Scientist: The target is antibiotic biosynthesis monooxygenase: MIRRIWHGWTSPENADTYEALLKTEIFPAILAKRVRGFRRIELLRRPLGDEVEFVTIMWFDSIEAVKAFAGEDHETAYVPAKARAVLARFDVRSQHYELRETREGEDGEVGEDEETSGSSAGDAAPS

The starting nanobody, numbered sequentially along its chain, is: QVQLVESGGGLVQAGGSLRLSCAASGSTFPIYEMGWYRQAPGKQRELVAAITSRGTTEYGDFVKGRFTISRGNAKNTVYLQMNSLSVEDTAVYYCAAITATRSGIGKIYWGQGTQVTVSS

Colleague: All structures and outcomes here are computed predictions, with no experimental check.

Scientist: What does G106→A do in the binder's CDR3?

Colleague: It is computed to be favorable, and becomes the working design. Alanine keeps glycine's backbone hydrogen bond with target F90 and adds packing against that residue, a plausible source of the gain. Elsewhere, binder Y37, K107 and W110 gain contacts with target R84, R89 and A85, respectively, while binder A100 leaves target V92.

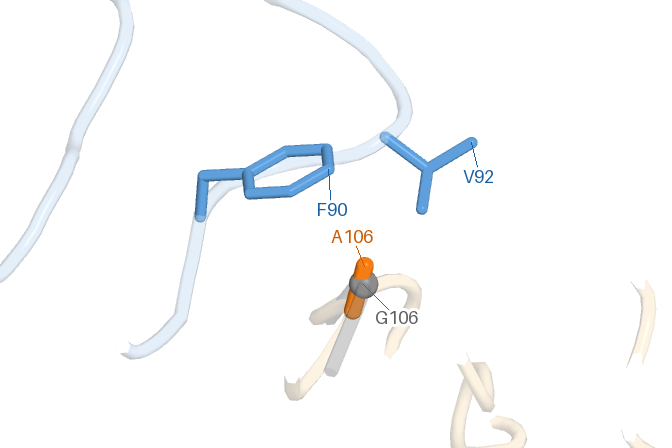
G106→A beside target F90 and V92, with the old residue gray, the new one orange and the target's residues blue. In every panel, a dashed line is a polar contact in that particular model; a bond that most other predictions lack is treated as absent in the text.

Scientist: And A106→S at the same position?

Colleague: That step is computed to be strongly unfavorable, so alanine stays. Serine keeps the backbone bond and packing with target F90, though binder K107 loses touch with target R89. The hydroxyl may be costly to shield from water beside a nonpolar ring.

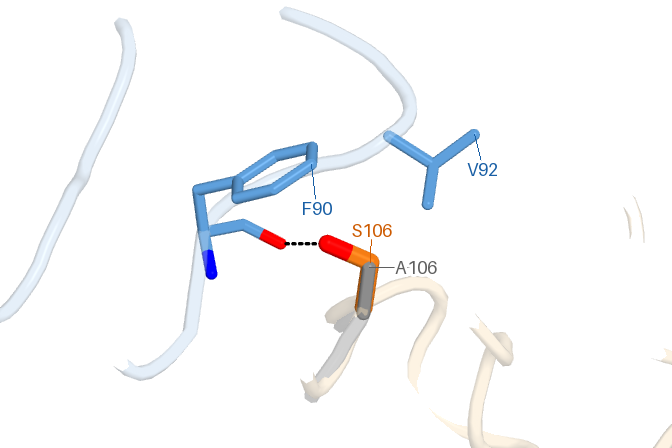
A106→S near target F90 and V92.

Scientist: How about I105→L together with I108→L, both in CDR3?

Colleague: The pair is computed to be unfavorable and is dropped. Position 105 still meets target W9 and adds F90; position 108 still lies against target R84, L87 and F90 and adds packing with A88. Leucine's different branching may fit less well despite the added contacts, but neither edit can be blamed alone.

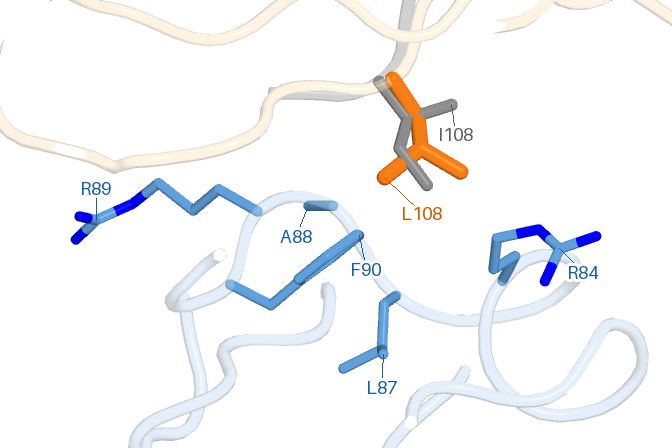
I108→L among target R84, L87, A88, R89 and F90.

Scientist: What happens with I108→Y?

Colleague: It is computed to be very unfavorable. Isoleucine nestles against target R84, L87 and F90, its backbone hydrogen-bonded to that of A88. Tyrosine cannot be placed reliably, so it is only a guess that the ring is too bulky.

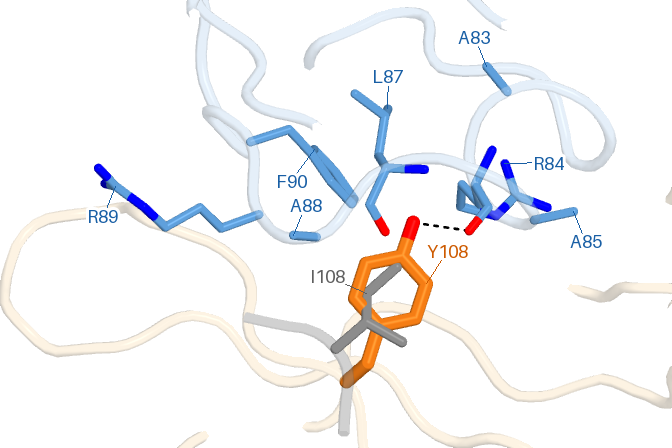
I108→Y with the target stretch from A83 to F90 nearby.

Scientist: Suppose K107→Y and I108→V are combined in CDR3?

Colleague: Together they are computed to be favorable, and both enter the working design. Tyrosine lies against target R89 as lysine does, perhaps more comfortably, since a ring can rest on arginine without repelling its positive charge. Valine keeps the backbone bond to target A88 and the F90 contact, but gives up R84 and L87. Binder Y37 also loses target R84. The credit cannot be divided between the edits.

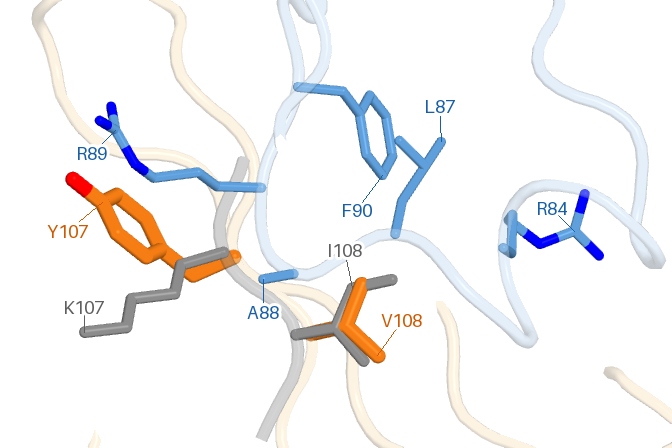
K107→Y and I108→V beside target R84, L87, A88, R89 and F90.

Scientist: Where does V108→W lead?

Colleague: To a result computed to be strongly unfavorable. Where valine sits against target F90 and bonds to the A88 backbone, tryptophan has no dependable placement. As with tyrosine, a large ring may not fit here.

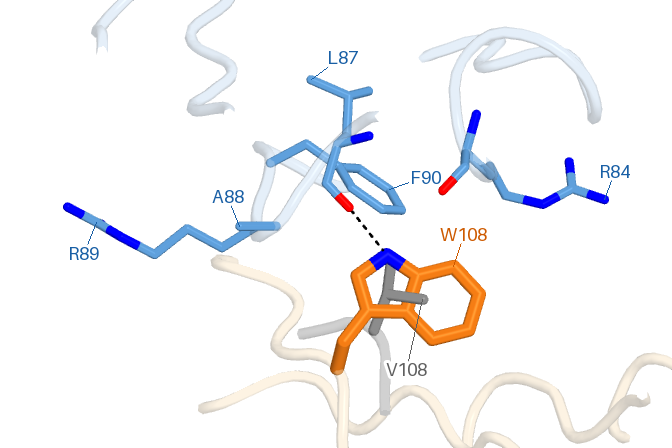
V108→W near target R84, L87, A88, R89 and F90.

Scientist: And V108→R?

Colleague: Arginine is computed to be unfavorable, so valine remains. It retains the backbone bond to target A88, but trades packing on F90 for R84 and A88. Although it hydrogen-bonds to the R84 backbone, it also brings a positive charge close to that arginine. Repulsion and the lost nonpolar contact probably outweigh the new bond.

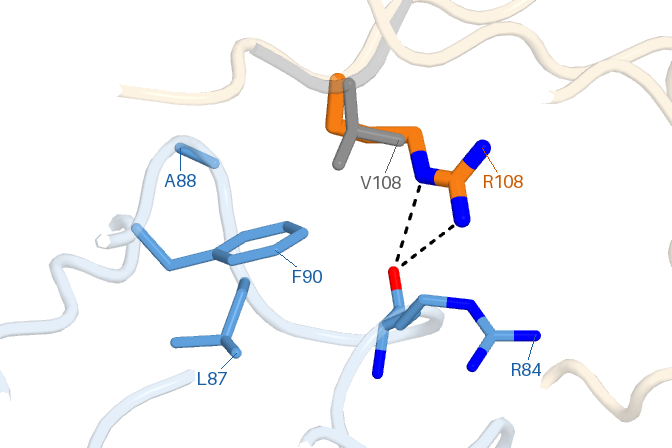
V108→R beside target R84, L87, A88 and F90.

Scientist: What comes of A106→F?

Colleague: The step is computed to be about neutral, and the working design keeps alanine. Phenylalanine preserves the bond and packing with target F90 and reaches V92, while binder I105 also meets F90. There seems to be room for a ring, without a clear benefit.

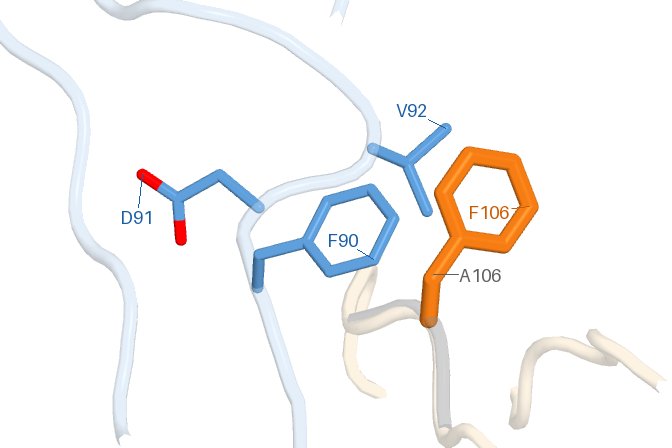
A106→F alongside target F90, D91 and V92.

Scientist: How do I105→T and V108→I fare together?

Colleague: They are computed to be unfavorable, and neither is kept. Binder I105 touches target W9, R89 and D91, whereas threonine retains only R89. Isoleucine at 108 regains target R84 and L87. Losing nonpolar contact with W9 could be the cost, but the paired edits leave that unsettled.

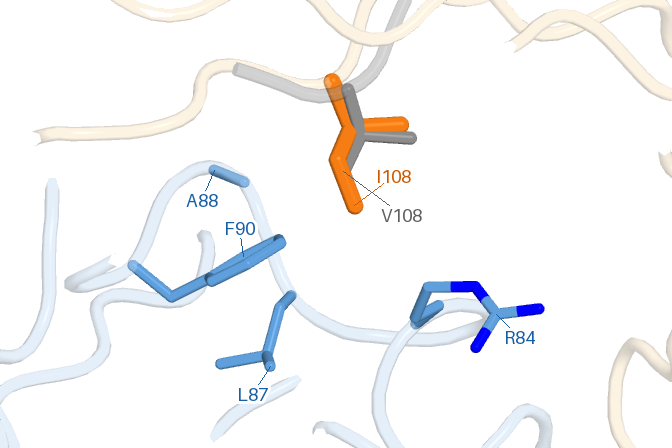
V108→I among target R84, L87, A88 and F90.

Scientist: What about A106→Y?

Colleague: It is computed to make little difference, so alanine stays. Like phenylalanine, tyrosine keeps the interactions with target F90 and extends to V92, with binder I105 again touching F90. Its ring presumably supplies a suitable nonpolar face and holds the hydroxyl farther out than serine can.

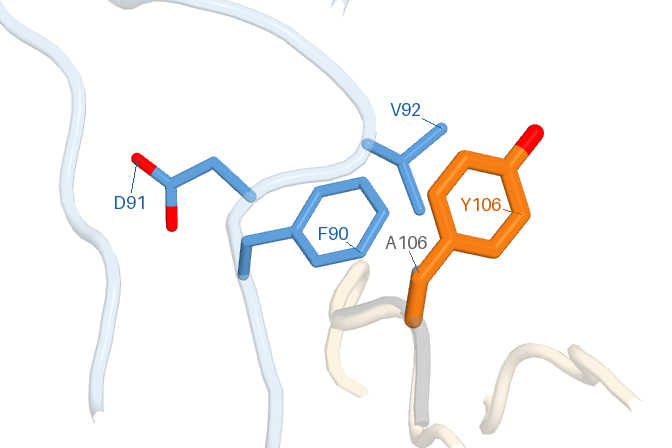
A106→Y alongside target F90, D91 and V92.

Scientist: Next door, what does Y107→L do?

Colleague: That edit is computed to be unfavorable. Both side chains rest against target R89, so the contacts alone don't explain it. A flat aromatic ring may suit arginine's flat charged group better than a branched aliphatic chain does.

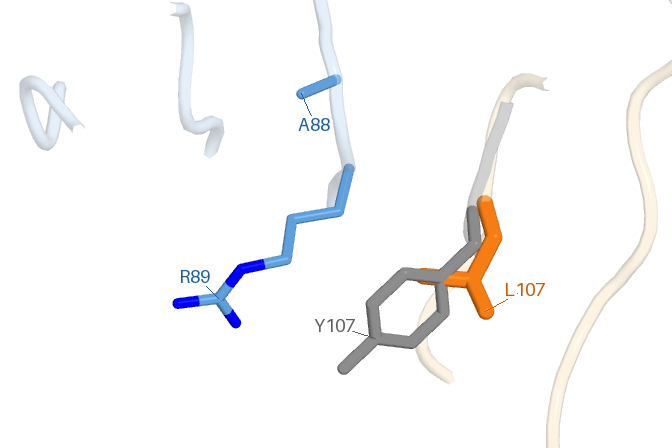
Y107→L next to target A88 and R89.

Scientist: And A106→Q?

Colleague: Glutamine is computed to be highly unfavorable. Yet it keeps the bond and packing with target F90 and adds V92, just as the aromatic residues do. Taken with serine, this suggests that chemistry matters more than size here: a methyl or ring suits this surface, while a polar side chain without a ring does not.

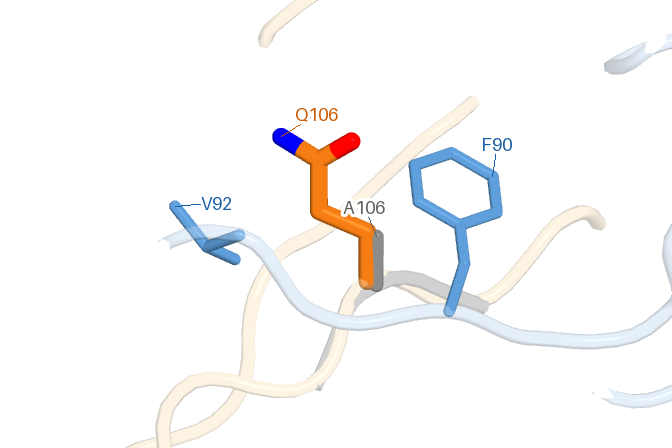
A106→Q near target F90 and V92.

Scientist: Earlier in CDR3, how does I98→V turn out?

Colleague: It is computed to be unfavorable. Isoleucine spans target R84 and F90, while the shorter valine reaches only F90. New hydrogen bonds from binder Y37 to the target's A81 backbone and from binder Q44 to target T17 apparently fail to compensate.

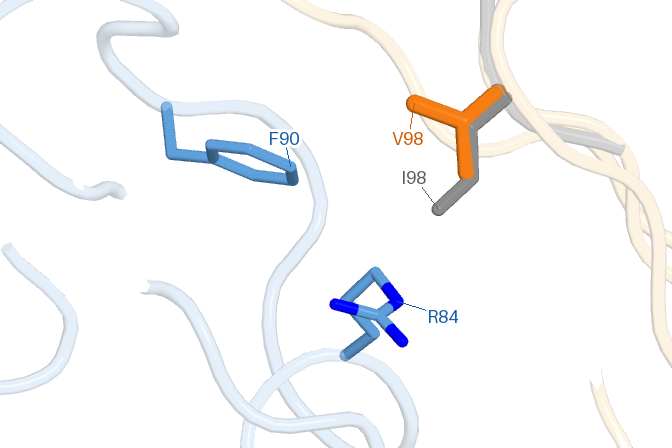
I98→V beside target R84 and F90.

Scientist: What if the edit is I98→Q?

Colleague: This too is computed to be unfavorable, leaving isoleucine in place. Glutamine holds on to target F90 but loses R84, even as binder I105 gains F90. Both replacements point toward a need for enough nonpolar bulk to bridge the arginine and the ring.

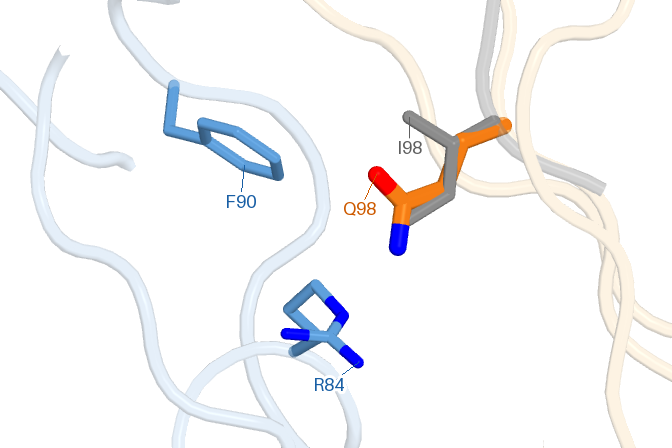
I98→Q beside target R84 and F90.

Scientist: In CDR2, what is the effect of E58→W?

Colleague: The effect is computed to be unfavorable. In the working design, glutamate forms a salt bridge with target R84, which tryptophan only grazes. The loss of that charge pairing is the likely reason.

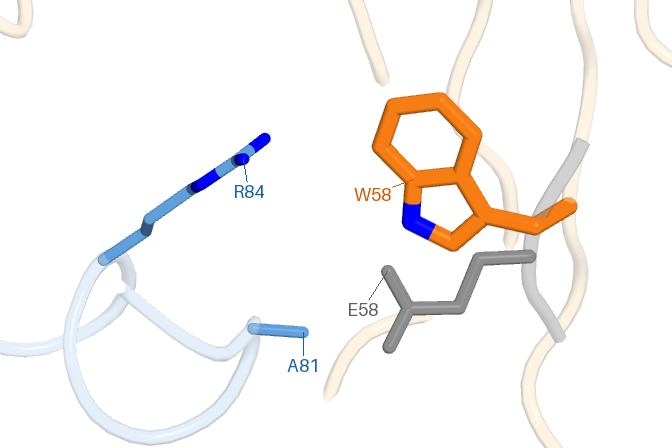
E58→W near target A81 and R84.

Scientist: How does G104→Y do in CDR3?

Colleague: Tyrosine there is computed to be unfavorable, so glycine stays. The backbone hydrogen bond with target V92 survives and the side chain gains contact with R93, which leaves the result unexplained. The loop may need glycine's backbone freedom.

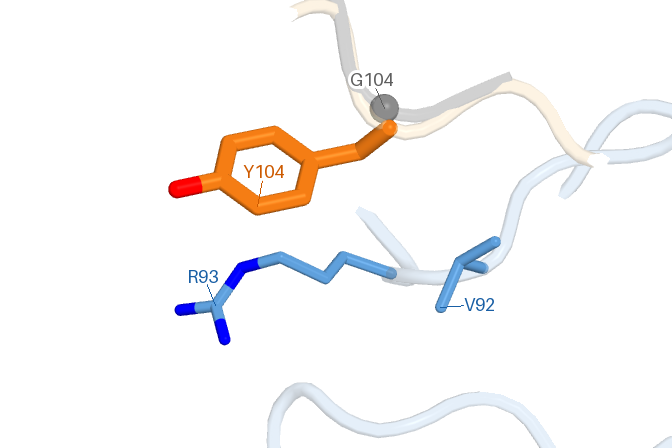
G104→Y next to target V92 and R93.

Scientist: And Y32→I in CDR1?

Colleague: This step is computed to be favorable and joins the working design. Tyrosine has no consistent contact with the target, and isoleucine merely brushes target V92, while binder I105 loses target D91. Those changes offer little explanation; an indirect effect on how the loops sit is possible.

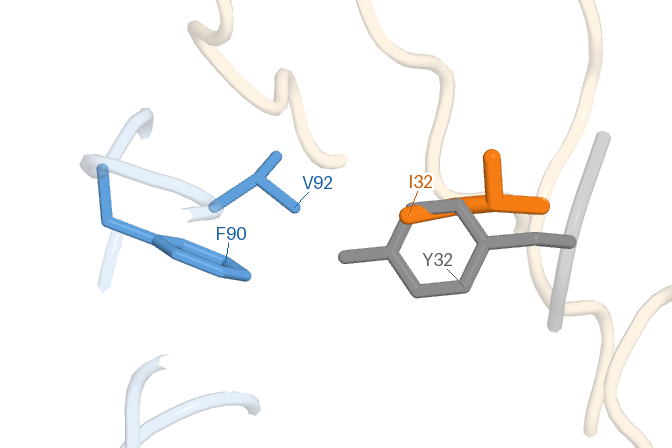
Y32→I with target F90 and V92.

Scientist: Which design comes out best overall?

Colleague: The one carrying Y32→I, G106→A, K107→Y and I108→V. It is computed to be far more favorable than the start, with a confidently predicted interface. Its sequence is: QVQLVESGGGLVQAGGSLRLSCAASGSTFPIIEMGWYRQAPGKQRELVAAITSRGTTEYGDFVKGRFTISRGNAKNTVYLQMNSLSVEDTAVYYCAAITATRSGIAYVYWGQGTQVTVSS

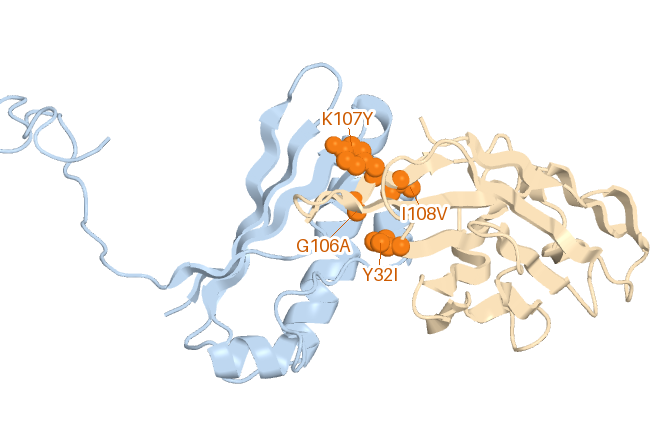
The whole final complex, with the target pale blue, the binder pale orange and side chains that differ from the start as orange spheres.

Scientist: So what does this target want from a binder?

Colleague: The predictions favor a CDR3 running along the target's strand, with binder positions 104, 106 and 108 making backbone hydrogen bonds to target V92, F90 and A88. Along that stretch they favor glycine at 104, alanine at 106, where aromatic rings are also tolerated, and tyrosine at 107 against target R89. The best design also has I105 against target W9 and a compact V108 against F90, though the evidence for I105, and for valine over isoleucine at 108, comes from paired edits.

Around target R84, they favor binder I98 bridging to F90 and an acidic E58, with binder E33 also forming a salt bridge. Framework residues Y37, L47 and W110 cover the target helix at A81 and A85. Isoleucine is preferred to tyrosine at binder position 32, for unclear reasons.

In the binder, the predictions weigh most heavily against serine or glutamine at 106 and large rings at 108. They also disfavor arginine at 108, a shorter or polar side chain at 98, and giving up the salt bridge at 58.